Binding a zinc ribbon protein with a nanobody

The target was a bacterial protein annotated as a putative zinc ribbon domain-containing protein, and the sequence used may be one domain of it. The site combined an early, cysteine-containing loop with several helices and their connecting loops.

Target sequence: MSKNKNCQSCGMPLSKDEKGGGTEKNGQKSDMYCSHCFENGEFVLPNLTVDEMKQRVQDKIAEFGLPKFMSGFFTRNIHKLERWKNS

Starting nanobody (VHH): QLQLVESGGGLVQPGGSLRLSCAASGFFDSKDLIAWVRQPHGKGLEYIATIFGGGSTIYYSDSVKGRFTISRDNAKNTLYLQMNSLKPEDTAMYYCARLKSEGGYVGMYKGQGTQVTVSS

Predicted structure:
């Protein structure tokens, strides 16, 4: 069993996933990916790029009213997630 | 487990001053982003001020710049917000918030807040 605390696609804490994780093709819960990112053994958005992930972080920061320069702080570790390591 | 407790709010006349405190019961990680935010009654959260790590990087929103000062006492594990020249529009619940990032996820963790009321 993986000891991942956070979704290896989006970074969300897996403990906060209301569905208890994404699903493998056989219906078992993923221990790597959350239910918003991973379903039936595949990524929900298989063509999502790391640049698009960074844009999603920028949009979230703007919702909090935070200044744009903080985006770098919040996006600095995306490549450490398993999905993005070779991007 | 980090807990944040805000204090120092109260009723004050326009033009007055208050000093808010944020006591942390756990470690401040120098990589955490710490912020003061406020919520006027019936409205959304408004960002006020941010302090990074050891206190060398500070940012203020335009609405409070020049009137409010954020500071940090690492020995006491406490943040401060000095509020001067208070106006009725500063009336709000004030929160100390820790912002954490993991990959693309952004989490905000705030205390229960302290009420500031600016009224004659």
């Amino acid at each position: 069993m993986s000891k991942n605390k956070n979704c290896q696609s989006c970074g969300m804490p897996l403990s906060k996933d209301e569905k208890g994780g994404g699903t493998e093709k056989n219906g078992q819960k993923s221990d790597m990916y959350c239910s918003h990112c991973f379903e039936n053994g595949e990524f929900v958005l298989p063509n999502l790029t790391v640049d698009e992930m960074k844009q999603r972080v920028q949009d979230k920061i703007a919702e909090f009213g935070l200044p744009k320069f903080m985006s770098g702080f919040f996006t600095r570790n995306i490549h450490k997630l398993e999905r993005w390591k070779n991007s | 487990q980090l807990q944040l407790v805000e204090s120092g709010g109260g009723l004050v006349q326009p033009g007055g001053s208050l000093r808010l405190s944020c006591a942390a019961s756990g470690f401040f990680d120098s990589k955490d982003l710490i912020a003061w935010v406020r919520q006027p009654h019936g409205k959304g959260l408004e960002y006020i001020a941010t302090i990074f790590g050891g206190g060398s990087t500070i940012y203020y929103s335009d609405s409070v710049k020049g009137r409010f000062t954020i500071s940090r006492d690492n020995a006491k594990n406490t943040l401060y917000l000095q509020m001067n020249s208070l106006k009725p529009e500063d009336t709000a619940m004030y929160y100390c918030a820790r912002l954490k990032s993991e990959g693309g996820y952004v989490g905000m963790y705030k205390g229960q807040g302290t009420q500031v009321t600016v009224s004659s």

All structures and binding effects described here were predicted by computation, and none was measured. Numbering is sequential along each chain and follows no antibody scheme. Residues belong to the binder unless marked as the target's.

The first step, G107→S, changed a CDR3 glycine that had no steady target contact. It left the nanobody a stronger predicted binder and was carried forward. The serine made no steady contact either, while Y59 lost target P67 and Y105 lost a backbone hydrogen bond to target C10. The contacts did not explain the gain.

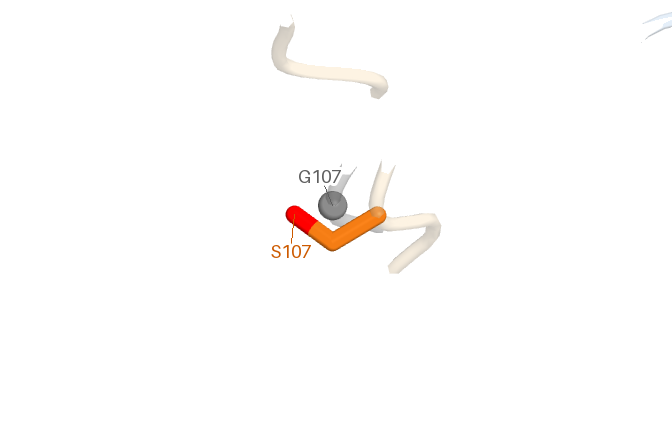
G107→S, with the old residue in gray and the new in orange; target residues, blue in close-ups, are too distant to be drawn here. In every panel, a dashed line is a polar contact in that particular model; a bond that most other predictions lack is treated as absent in the text.

Next came L33→W with S101→V. L33, in CDR1, lay against target F73 and F74, while S101, in CDR3, touched target F74 and hydrogen-bonded to its backbone. The pair hurt predicted binding and was dropped. In a shifted pose, W33 met target M70 and F74, V101 met target I61 and F74, and Y47 and T50 lost hydrophobic contacts. Removing the serine hydroxyl may have contributed, but this step could not separate the substitutions.

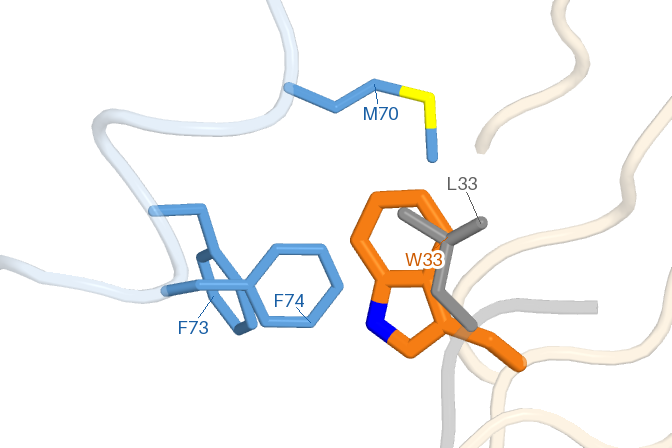
L33→W beside target M70, F73 and F74.

T50→N and G104→R replaced a threonine at the start of CDR2, which rested on target M70, and a CDR3 glycine that grazed target C10, V57, F74 and I78. The predicted hold was far looser than that of the running best, and no reliable pose emerged. Both substitutions brought more polar groups to largely nonpolar surfaces, where shedding water was probably costly.

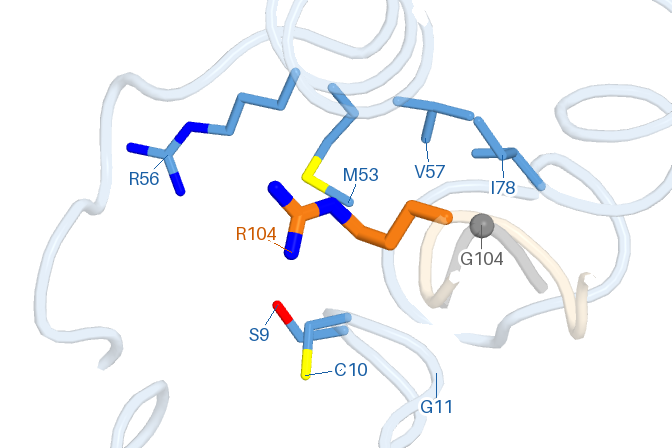
G104→R laid onto the earlier pose, with target S9, C10, G11, M53, R56, V57 and I78.

L33→W was then paired with G104→L, changing the leucine on target F73 and F74 and the glycine near target C10, V57, F74 and I78. Against the running best, the prediction was better, and both were kept. W33 spanned target M70, F73 and F74. L104 nestled among target C10, M53, V57, T75 and I78 and made a backbone hydrogen bond with that cysteine. Elsewhere, E102 gained a salt bridge to target K16, and S101 lost its hydrogen bond. Leucine plausibly filled a hydrophobic pocket that glycine had left empty, though the credit belonged to the pair.

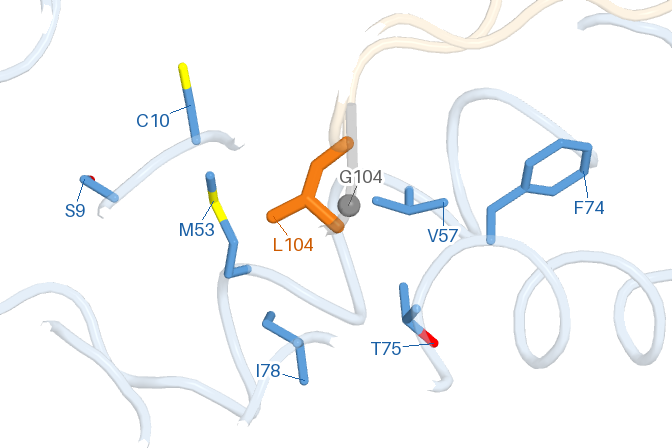
G104→L among target S9, C10, M53, V57, F74, T75 and I78.

S101→V, now alone, replaced the serine resting on target F74. It left the nanobody a far weaker predicted binder. Valine kept that contact, but L104 lost its hydrogen bond to target C10, and Y105 lost its packing there. The branched side chain may have pushed CDR3 out of its preferred shape.

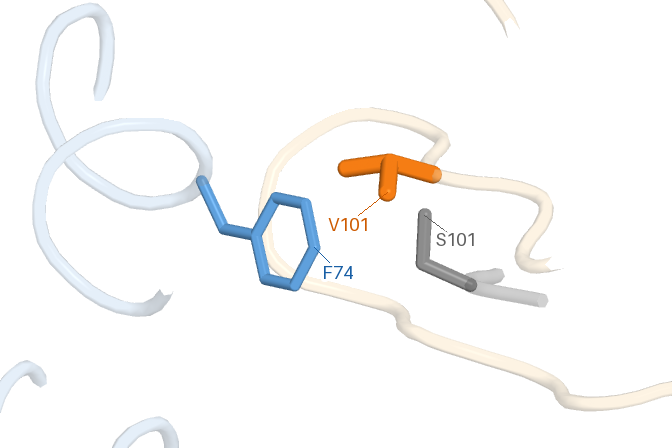
S101→V beside target F74.

Consider M108→A, late in CDR3, where methionine lay against target F64. It hurt predicted binding badly. Alanine still touched that ring, while F52 lost target F73. A methyl group probably covered much less of the aromatic surface than the long methionine had.

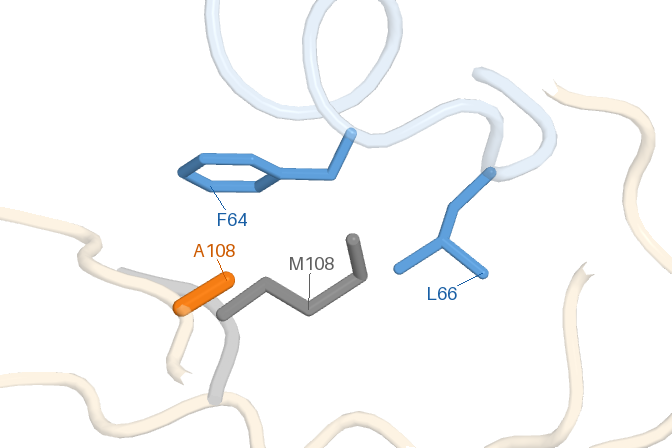
M108→A beside target F64 and L66.

G53→S changed a CDR2 glycine with no steady target contact. The predicted hold stayed about as it was, and the running best kept its glycine. Serine found no partner either, which probably explained the lack of effect.

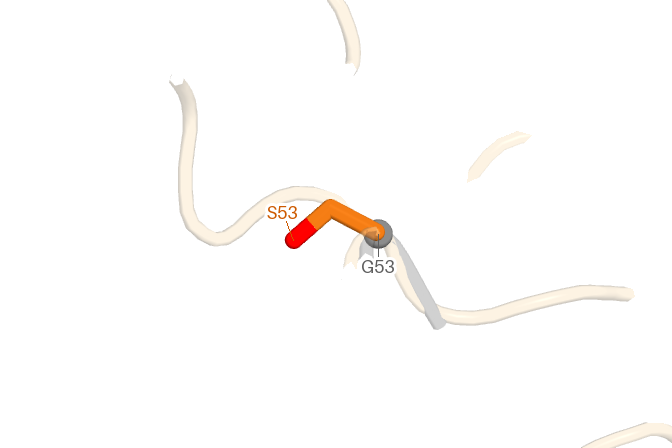
G53→S, with no target residue near enough to be drawn.

Y105→D and M108→E replaced a tyrosine on target C10 and M12 and the methionine on target F64. Compared with the running best, the prediction was far worse, with no trustworthy pose. Carboxylates were likely poor substitutes for large side chains covering nonpolar groups.

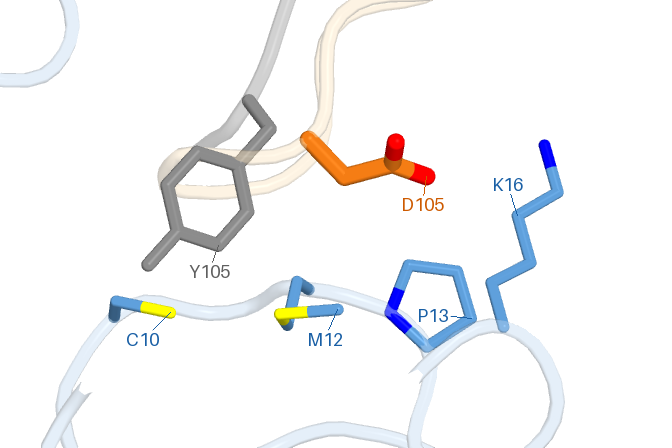
Y105→D with target C10, M12, P13 and K16.

F52→Y, Y59→G and L99→S came together. F52 had touched target F73, Y59 target F69, and L99 target L66 and F74. The trio made a far weaker predicted binder that could not be placed with confidence. Losing a ring and a leucine presumably stripped away hydrophobic packing, though no single substitution could be blamed.

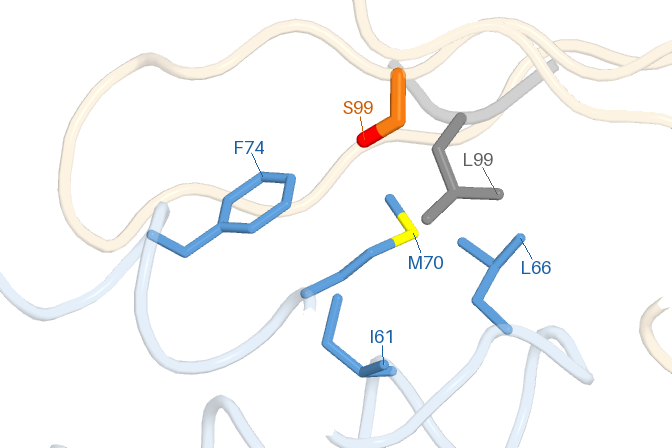
L99→S with target I61, L66, M70 and F74.

Now take E102→Y, L104→Q and S107→Y. E102 had paired with target K16, L104 had filled the pocket by target V57, and S107 had brushed target F64. The set greatly hurt predicted binding and left the pose uncertain. The missing charge, a polar amide in the pocket and added bulk were all plausible causes.

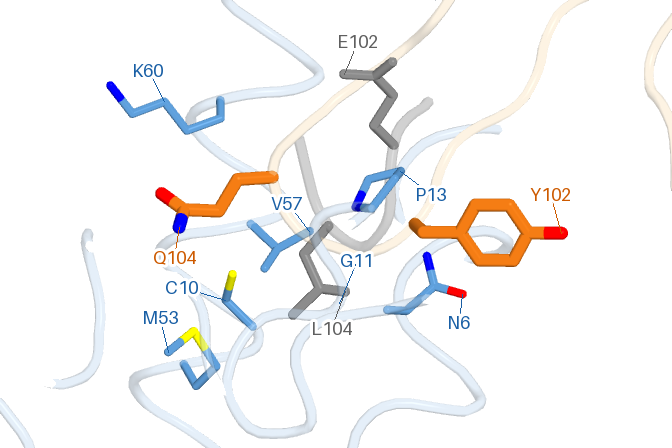
L104→Q and E102→Y with target N6, C10, G11, P13, M53, V57 and K60.

K31→S and W33→Y altered CDR1, where lysine skimmed target F73 and tryptophan covered target M70, F73 and F74. The modelled hold became far looser, with no dependable pose. The smaller, hydroxyl-bearing tyrosine may have suited this oily patch less well, but losing the lysine could also have mattered.

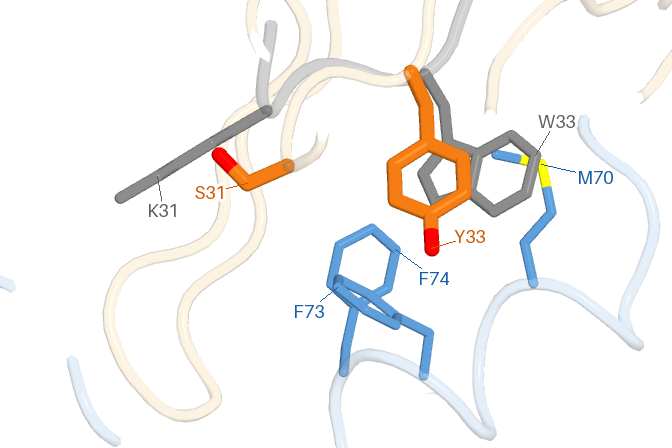
W33→Y and K31→S beside target M70, F73 and F74.

G103→R and L104→D changed a glycine lightly touching target C10, G11 and M12, along with the pocket leucine. The computed result was far worse than the running best, and no convincing pose was found. Arginine may have crowded the target loop, and aspartate would have put a charge in nonpolar surroundings.

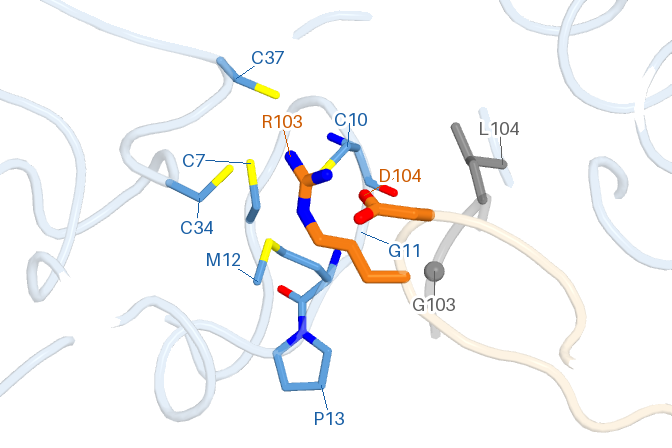
L104→D and G103→R laid onto the earlier pose, with target C7, C10, G11, M12, P13, C34 and C37.

S101→D, G103→A and V106→Y replaced the serine on target F74, the glycine by target G11, and a valine on target F64 and F74. They left a far weaker predicted binder whose placement was unresolved. Each enlarged a CDR3 residue close to the target, so crowding was a reasonable guess, as was the new charge.

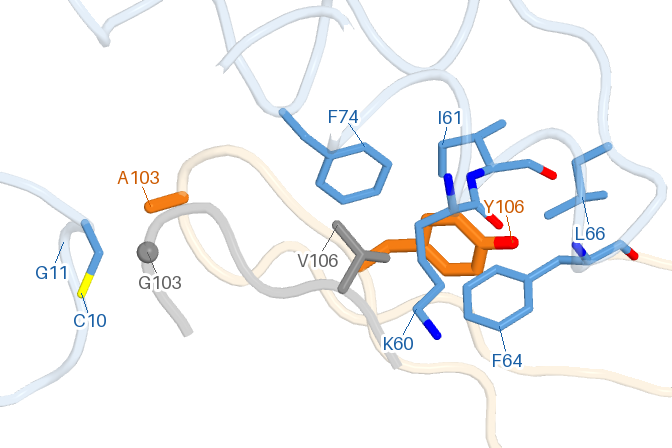
V106→Y and G103→A laid onto the earlier pose, with target C10, G11, K60, I61, F64, L66 and F74.

Turn to T57→S, at a CDR2 position without steady target contact. It made little difference to predicted binding and was not kept. Serine also stayed clear of the target, so the missing methyl group probably had no role at the interface.

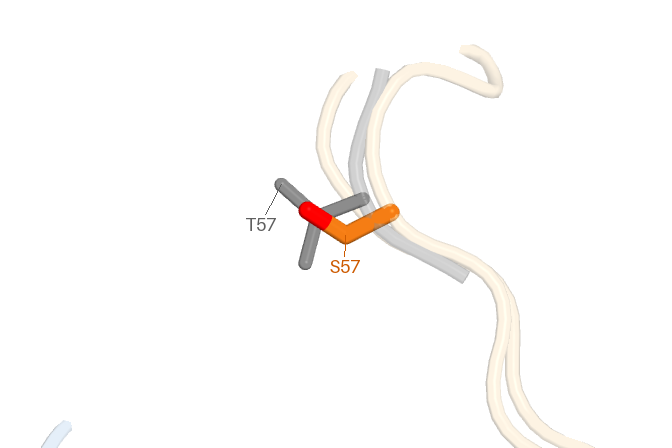
T57→S, with no target residue within drawing range.

W33→Y and E102→K replaced the tryptophan on target M70, F73 and F74 and the glutamate paired with target K16. The expected hold was far looser, and the model gave no reliable pose. The two lysines probably repelled each other, although W33→Y had now appeared in two losing pairs and was also suspect.

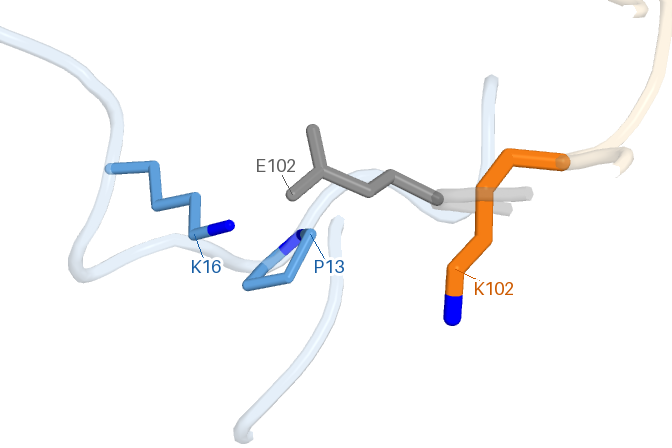
E102→K laid onto the earlier pose, with target P13 and K16.

I34→M, L99→I and E102→D followed. I34 had no steady target contact, L99 touched target L66 and F74, and E102 paired with target K16. Set against the running best, the prediction was better, and all three were kept. I99 added target M70, D102 kept the salt bridge while reaching target M12 and P13, and M34 made no steady contact. W33 also gained target F69 and T50 gained target P67, though V106 lost target F64. Similar chemistry in new shapes seemed to fit more closely, but the individual contributions were unknown.

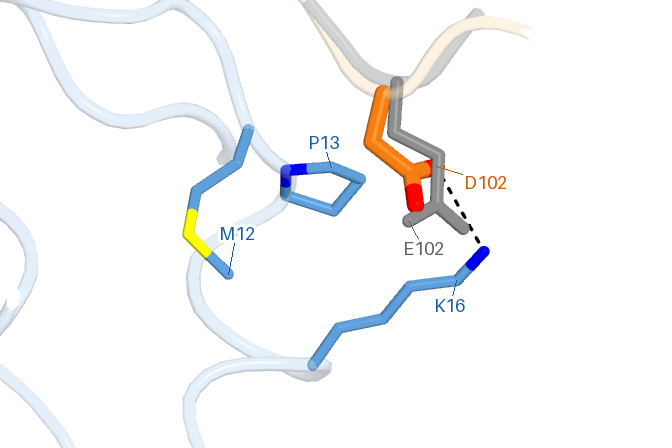
E102→D beside target M12, P13 and K16.

D102→T replaced the aspartate that lay against target M12 and P13 and paired with target K16. It left the nanobody a weaker predicted binder. Threonine touched target N6 and hydrogen-bonded to the backbone of target G11, but the salt bridge was gone, and W33, I99 and L104 each lost a packing partner. New contacts here and at L104 and Y105 apparently did not compensate.

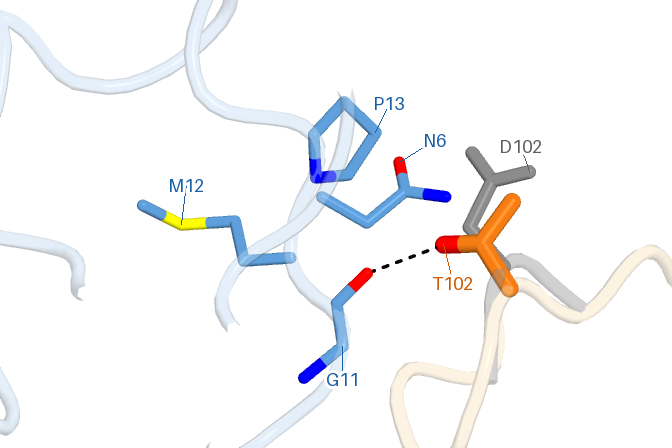
D102→T, with the old binder laid onto the new pose beside target N6, G11, M12 and P13.

The best design overall carried L33→W, I34→M, L99→I, E102→D, G104→L and G107→S. It was predicted to bind far better than the start, with a confidently modelled interface.

Final sequence: QLQLVESGGGLVQPGGSLRLSCAASGFFDSKDWMAWVRQPHGKGLEYIATIFGGGSTIYYSDSVKGRFTISRDNAKNTLYLQMNSLKPEDTAMYYCARIKSDGLYVSMYKGQGTQVTVSS

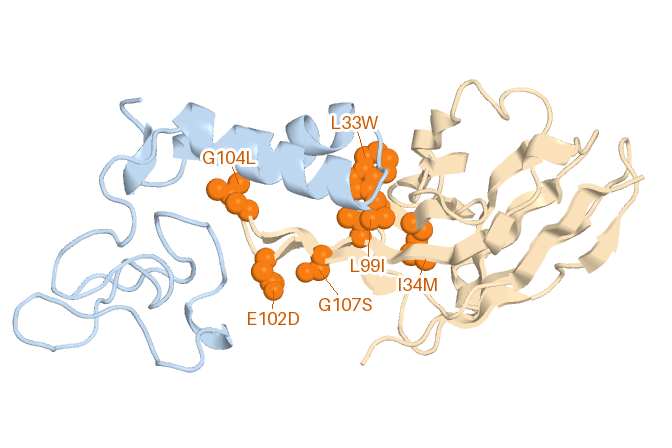
The whole final complex, with the target in pale blue, the binder in pale orange and the side chains that differ from the start as orange spheres.

The predictions favored broad hydrophobic cover of the target's surface from F64 to F74. Tryptophan at binder position 33, an aliphatic residue at 99 and a long methionine at 108 supplied it, supported by L45, Y47, T50, F52, Y59 and V106. Near the target's cysteine loop, they favored leucine at 104 for the pocket and an acidic residue at 102 facing target K16, with Y105 resting on target C10 and M12. Serine was preferred to valine at 101 and, for unclear reasons, to glycine at 107, while serine at 53 or 57 made little difference.

The predictions disfavored shortening M108, removing the negative charge at 102, enlarging S101 or G103, and bringing polar or charged groups to the hydrophobic contacts. Single substitutions supported the preferences at 101, 102, 107 and 108, whereas the others rested on combined substitutions and modelled contacts and were less certain.